Reading substitutions in a minibinder against a DinB-like protein

The target is a DinB-like domain-containing protein from Mucilaginibacter, and the starting design is an 80-residue minibinder with three helices. Every structure and binding outcome here comes from computation, and none from experiment.

Target sequence: MNIASERRAIDEALNRYRRLIDDISDERFIQTPLNGGWSYAEVYDHVLKATLKASIALERCTNNVCPPTKDGPTLAGYYILLTGSFPPFKVKASPEMEADVKRIDKEEAKNLIVKVRKRIDGIVGTIKNAKPQWRYKHPRMGMLNAGQWLKFIRIHLQHHLKQLERIRESFNRN

Starting design: MSKQEEQLLKVIEGMMRIDNGGDPATAEERKKFKKGLRKIIKYLEGKKPDSPENEARKQNLIRIAKQLIAFVDELDKKDQ

Here is the predicted structure of the unmutated complex.
Amino acid sequence: MNIASERRAIDEALNRYRRLIDDISDERFIQTPLNGGWSYAEVYDHVLKATLKASIALERCTNNVCPPTKDGPTLAGYYILLTGSFPPFKVKASPEMEADVKRIDKEEAKNLIVKVRKRIDGIVGTIKNAKPQWRYKHPRMGMLNAGQWLKFIRIHLQHHLKQLERIRESFNRN
Amino acid sequence: MSKQEEQLLKVIEGMMRIDNGGDPATAEERKKFKKGLRKIIKYLEGKKPDSPENEARKQNLIRIAKQLIAFVDELDKKDQ
Repeated sequence: MNIASERRAIDEALNRYRRLIDDISDERFIQTPLNGGWSYAEVYDHVLKATLKASIALERCTNNVCPPTKDGPTLAGYYILLTGSFPPFKVKASPEMEADVKRIDKEEAKNLIVKVRKRIDGIVGTIKNAKPQWRYKHPRMGMLNAGQWLKFIRIHLQHHLKQLERIRESFNRN
Repeated sequence: MSKQEEQLLKVIEGMMRIDNGGDPATAEERKKFKKGLRKIIKYLEGKKPDSPENEARKQNLIRIAKQLIAFVDELDKKDQ
């Protein structure tokens, strides 16, 4: 695991999230795509809030507040961590996730990006001191250590950038 | 049903898209998925043993990944 490389990729992804906002009108940002699914606003809300939650789990892995464990990732966890992508097809999203997503406005999305960046910058330096057996549970990926949580954050941010590009393409097709 | 069996079923359901009305996984999606599973197997086979419990868990993960590859191979045959 190269922490500096993951940090750089996260910063690059956040820069792309931030720049994309400037290319989208206020009206389009909250608009449901013609094919259905999440608006830009809902994707931003989901991924940025999920990143903040993941940063909390990561920090717990660095502060020795979790009991050590030899348990590890699930098969889904290994797939994501080793391939750098989610499986090419998708199990149905949980009702909790669908109910939690909101159509935030562009200003709130910008504020969340700033908050995420500050969180990552504040905790990344402690990852080098975290022991591999200090793990925190991800509901789908299993028991992850601090480095694996950081890698998940990068992969998840990049995954939803592709989703935002598909939304943009759907609006450009008439 | 064990946790591993539940995981296997959920992956199969997602790949088949039966409950969502979507199309089944394409040949390209199946190929990409098998490649990822082979990467998991290679990684786990290269890990040094560190305890009997972790070795058993590792072998179970390898077994499930191989079963998924075999399942996808059967799907590939139906497309021929």

The binder sits against a largely nonpolar helical stretch of the target and the loops on either side. From the binder's second helix, I40, Y43 and L44 meet a patch formed by target L75, Y78, Y79 and L82, while K39 hydrogen-bonds to the target backbone at L82. Binder F33 lies against target Y79, P88 and F89, with E29 beside target P88.

The first helix rests V11 and M15 on target F89 and hydrogen-bonds through Q7 to target T74. The third places L61 against target L75 and Y78, and its R57 forms a salt bridge with target D71. Each mutant below is compared with the baseline, the best design so far, which is initially this one.

The F33Y mutant is predicted to bind worse. The binder's ring keeps its contacts with target Y79, P88 and F89 and now reaches P87 too, so lost packing is not the explanation. The added hydroxyl may be costly to bury among these rings without a good hydrogen-bond partner.

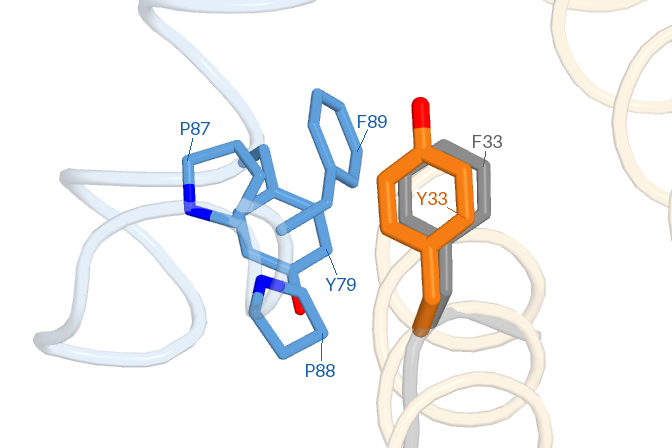
Binder F33Y is shown with target Y79, P87, P88 and F89, with the old side chain in gray, the new one in orange and target residues in blue. Dashes in these pictures mark polar contacts in a single prediction; the text counts only contacts that most of the models share.

With G36I, predicted affinity decreases sharply. The glycine only grazes target Y79 and T83, whereas isoleucine presses against both. Binder M15 picks up contacts with target L75, Y79 and P87, but binder K39 and Y43 both let go of target L82. A branched side chain here probably props the second helix away from the surface.

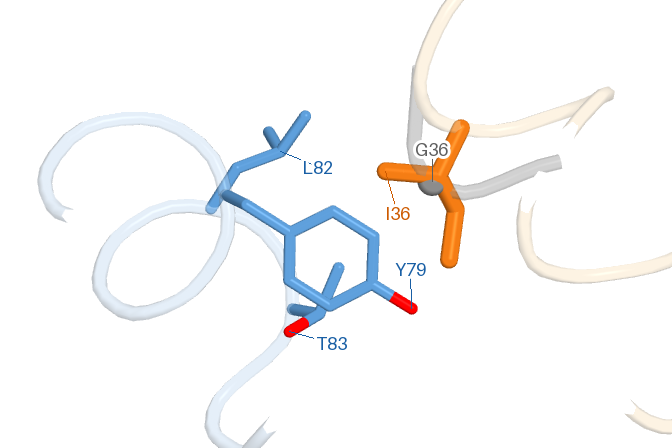
Binder G36I is shown with target Y79, L82 and T83.

L68E is predicted to weaken binding greatly. The leucine, on the binder's third helix, only brushes target L75, and glutamate makes no lasting contact, although binder L37 now reaches L75. So small a contact change hardly explains the result. A charge here may disturb the binder's own hydrophobic packing.

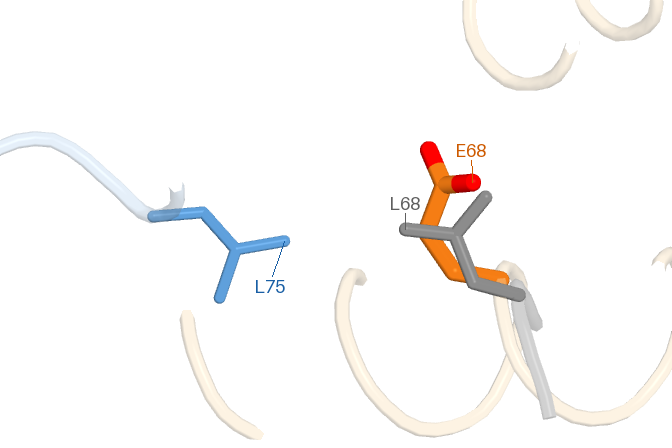
Binder L68E is shown with target L75.

For R17W, E29F, G36H and L61M together, the predicted effect is strongly negative. In the baseline, binder R17 has no stable partner, E29 touches target P88, G36 lies close to target Y79 and T83, and L61 meets target L75 and Y78. The mutant cannot be placed reliably, so its contacts are unknown. Crowding at position 36 would fit the G36I result, but no single substitution can be blamed.

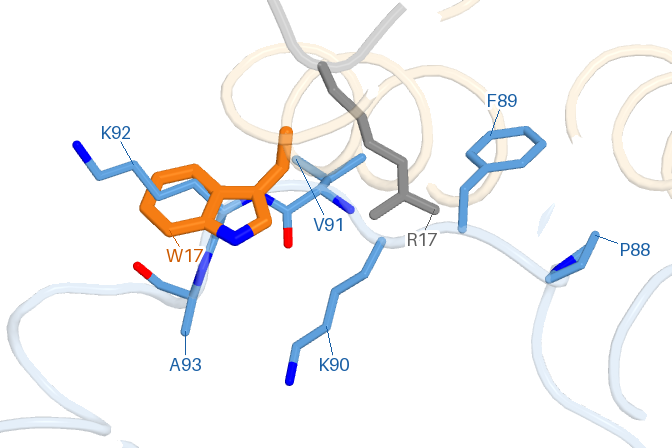
Binder R17W is shown with target P88 through A93, with the mutant laid onto the baseline pose.

The combination E29D, F33I, Y43H and L44T is predicted to bind much worse. The original binder residues cover target Y78, Y79, L82, P88 and F89. The mutant settles in a different pose, where none of the four replacements holds a contact. Shrinking so much of the second helix's binding face plausibly leaves too little nonpolar surface to anchor it.

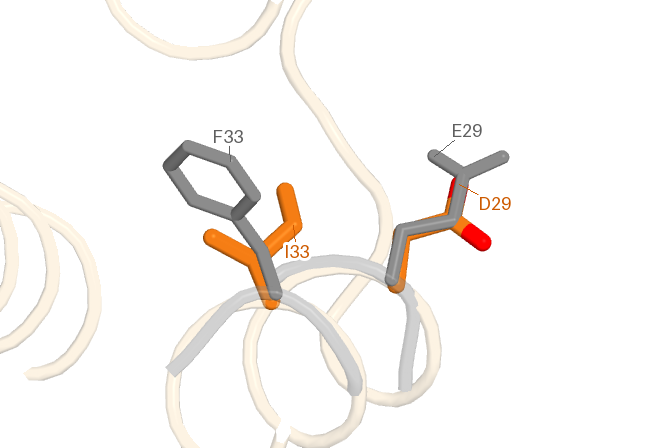
Binder F33I and E29D are shown with the old binder laid onto the new pose, and no target residue is near enough to be drawn.

Q7Y, M15V, S51W and N54Q together are predicted to be tolerated, with about the same affinity. The pose shifts, and binder Y7 trades the hydrogen bond to target T74 for packing against L75 and A76, while V15 stays on target F89. Binder W51 and Q54, whose predecessors only skim target K70, now engage it, Q54 with a backbone hydrogen bond and W51 reaching target T69 and Q133 as well.

Binder E53 also gains a salt bridge to target K70, but binder K39 loses its hydrogen bond. Gains and losses may cancel, and the baseline stays as it is.

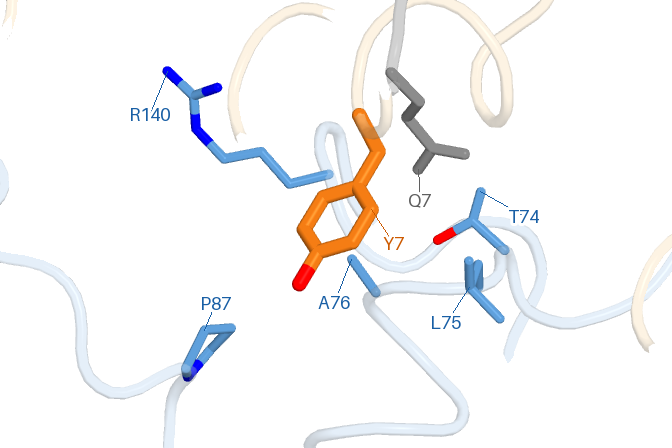
Binder Q7Y is shown with target T74, L75, A76, P87 and R140.

The set V11I, G14E, G36T and K47L is predicted to be very damaging. Beforehand, binder V11 rests on target F89, while G14, G36 and K47 lie at the margins of target K90, Y79 and Y78, respectively. No dependable pose emerges for the mutant. Position 36 again receives a larger residue, though the other substitutions could matter as much.

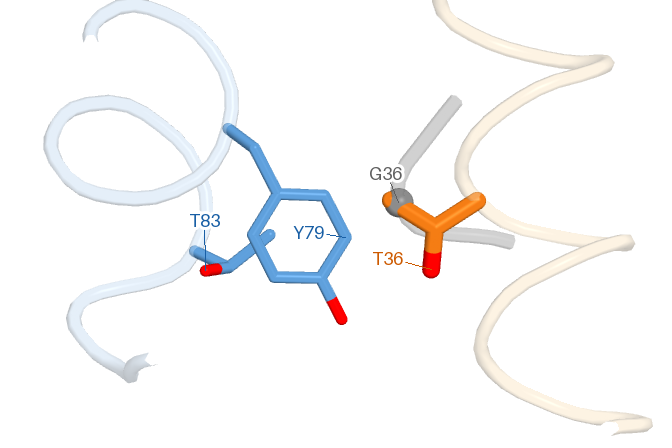
Binder G36T is shown with target Y79 and T83.

Q7F leaves predicted affinity essentially unchanged and is not kept. The hydrogen bond to target T74 disappears and phenylalanine finds no steady partner, while binder I64 gains contact with target L75. Together with the mutant containing Q7Y, this suggests that the hydrogen bond is dispensable.

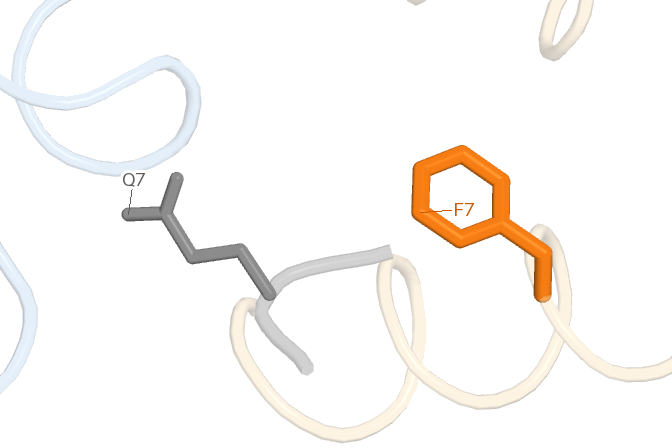
Binder Q7F is shown with the old binder laid onto the new pose, and no target residue is near enough to be drawn.

K39N is predicted to weaken binding. Lysine both lies along target L82 and hydrogen-bonds to its backbone, and asparagine does neither, probably because it is too short. A new contact between binder R17 and target K90 apparently does not compensate. A lysine's long carbon chain can be as useful as its charged tip.

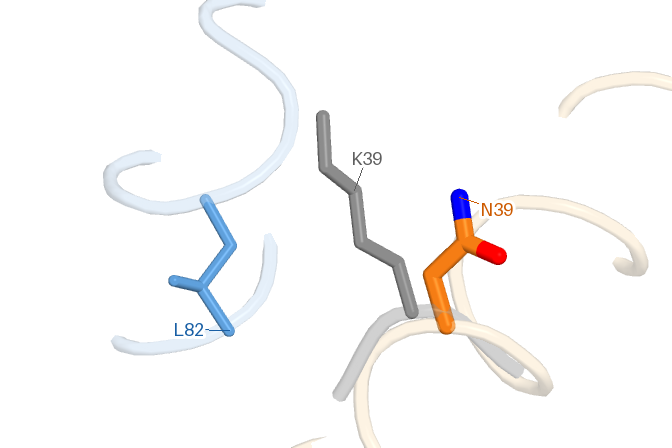
Binder K39N is shown with target L82.

The predicted effect of E29Y is strongly negative. Tyrosine touches target P88 just as glutamate does, so the contacts do not explain the loss. Aromatic rings often stack well on proline, but that general preference brings no predicted benefit here.

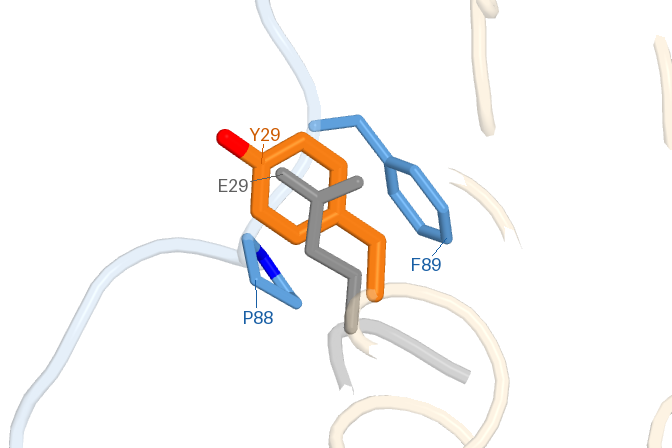
Binder E29Y is shown with target P88 and F89.

When M15N, R17Q, E29Q and L44V are combined, predicted affinity decreases steeply. In the baseline, binder M15, E29 and L44 touch target F89, P88 and Y78, respectively, and R17 is free. The mutant's placement is too uncertain to read contacts from. Making position 15 polar and shortening position 44 could erode hydrophobic packing, but the individual effects cannot be separated.

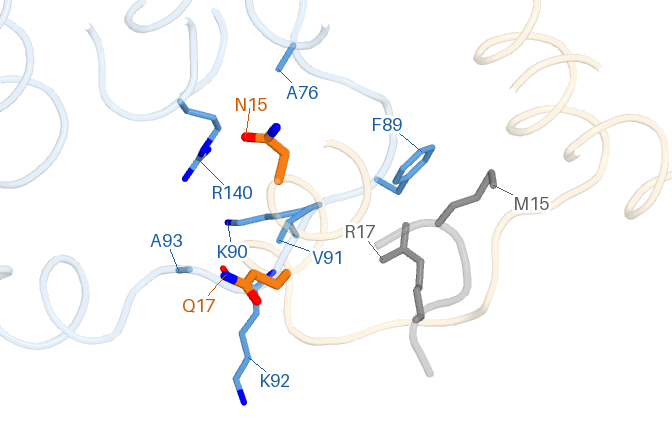
Binder R17Q and M15N are shown with target A76, F89 through A93 and R140, with the mutant laid onto the baseline pose.

Y43R is predicted to bind far worse. Tyrosine spans target Y78 and L82, whereas arginine keeps only L82, and binder K39 loses its hydrogen bond. New contacts from binder M15 and I64 to target L75, and from binder A25 to target P88, do not rescue it. A broad ring seems to suit this patch better than a flexible, charged chain.

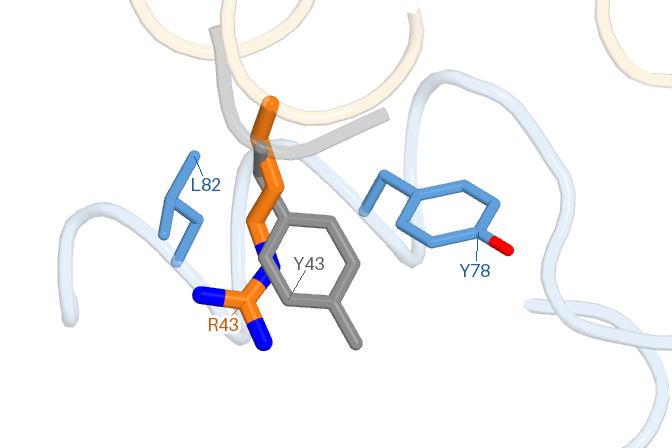
Binder Y43R is shown with target Y78 and L82.

D19K is predicted to strengthen binding, and this mutant becomes the baseline. The aspartate, in the loop after the binder's first helix, only grazes target K92, and lysine has no stable target contact. The contacts therefore do not explain the gain, and simple charge pairing would have favored aspartate. An effect on the loop's shape is one possibility.

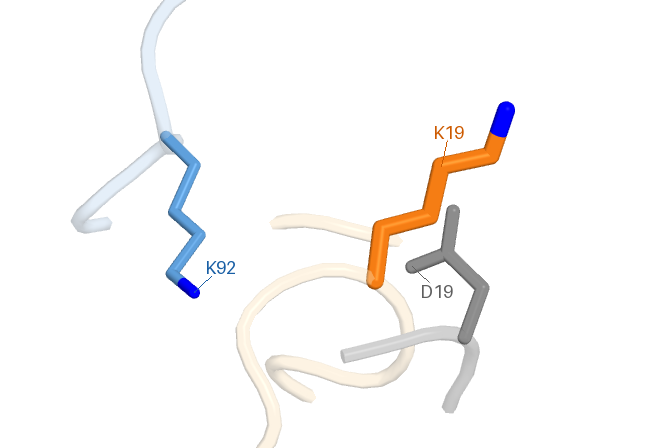
Binder D19K is shown with target K92.

With G21L, E29Q, K32T and I64Q added to that baseline, predicted affinity increases, and all four are carried forward. Binder L21 reaches target F89 where glycine made no steady contact. Binder Q29 stays on target P88, and T32 joins it there, whereas K32 only brushed target Y79. Binder Q64 largely gives up the isoleucine's contact with target L75.

The pose shifts, bringing binder I12 and A25 onto target F89 in place of V11, and binder R17 against target R140. Binder R57 loses its hold on target G72. Fuller enclosure of target P88 and F89 may underlie the gain, but no substitution can be credited alone. E29Q also appears in an earlier mutant predicted to bind much worse, which shows how little a combination reveals about each member.

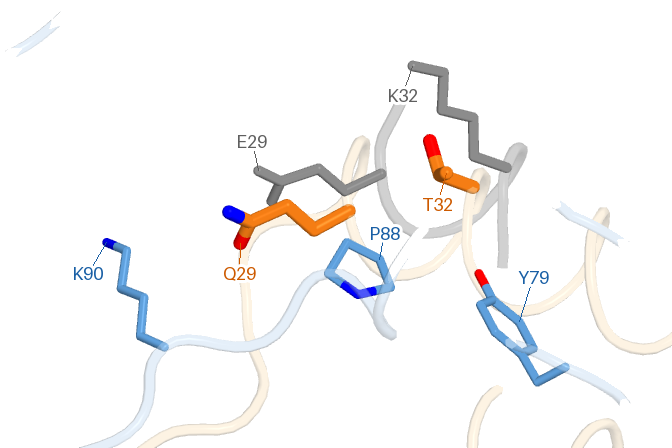
Binder E29Q and K32T are shown with target Y79, P88 and K90.

L37R is predicted to be highly damaging. The leucine, on the binder's second helix, makes only glancing contact with target Y79, and the mutant yields no trustworthy pose. As with L68E, introducing a charge may upset packing within the binder, so a residue with little target contact is not necessarily free to change.

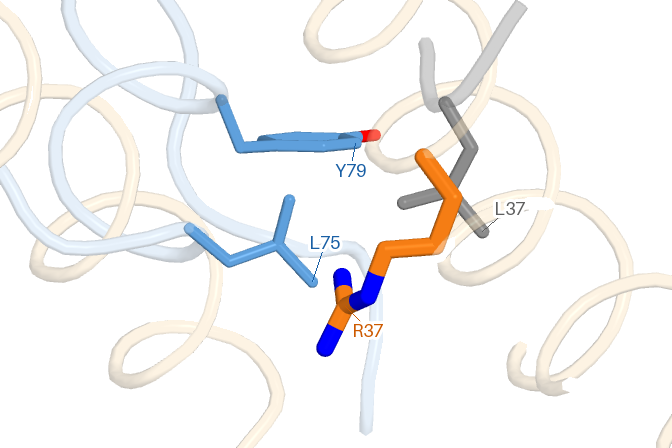
Binder L37R is shown with target L75 and Y79, with the mutant laid onto the baseline pose.

Q29M, T32M, I40W and R57Q together are predicted to weaken binding severely. In the baseline, binder Q29 and T32 sit on target P88, I40 nestles among target L75, Y78, Y79 and L82, and R57 only skirts target K70 and D71. The mutant has no reliable placement. Tryptophan may be too large for the space at position 40, though it is not tested alone.

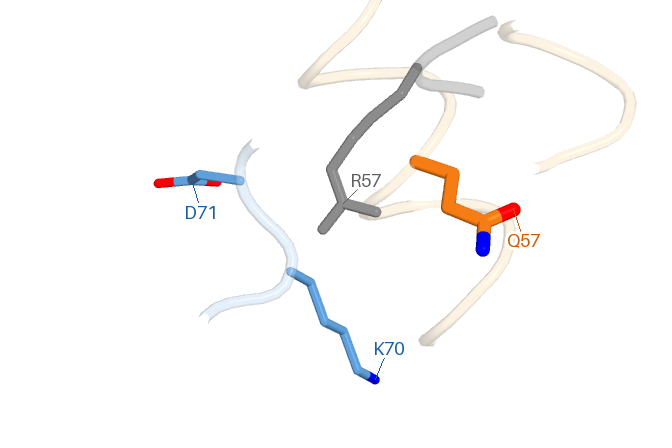
Binder R57Q is shown with target K70 and D71.

The best design overall carries D19K, G21L, E29Q, K32T and I64Q. It is predicted to bind better than the starting design, and its interface is modelled with confidence.

Final design: MSKQEEQLLKVIEGMMRIKNLGDPATAEQRKTFKKGLRKIIKYLEGKKPDSPENEARKQNLIRQAKQLIAFVDELDKKDQ

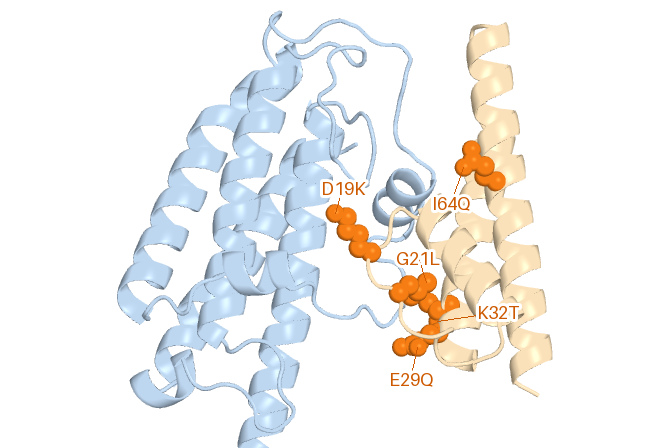
The whole final complex is shown with the target in pale blue, the binder in pale orange and the side chains that differ from the start as orange spheres.

On the target's helical patch of L75, Y78, Y79 and L82, the predictions favor close nonpolar packing. The binder supplies isoleucine at 40, an aromatic ring at 43, leucines at 44 and 61, and methionine at 16. They also favor lysine at binder position 39, long enough to reach the backbone of target L82, and glycine at 36, where the helix seems to need room.

Around target P87, P88 and F89, the predictions favor phenylalanine over tyrosine at binder position 33. In the best design, binder I12, L21 and A25 gather around target F89, and the modestly sized, neutral Q29 and T32 meet target P88. Binder M16, R17 and N20 add hydrogen bonds through their backbones to target R140 and K92, and lysine is preferred to aspartate at binder position 19 for reasons the contacts leave open.

The predictions argue against bulk at binder position 36, tyrosine at 29, a short side chain at 39, and charged replacements for L37, Y43 or L68. Extra contacts near target K70 bring no net predicted gain in the mutant that makes them. What the predictions favor is a snug fit around target P88 and F89 that leaves the second helix seated on target Y78 and L82.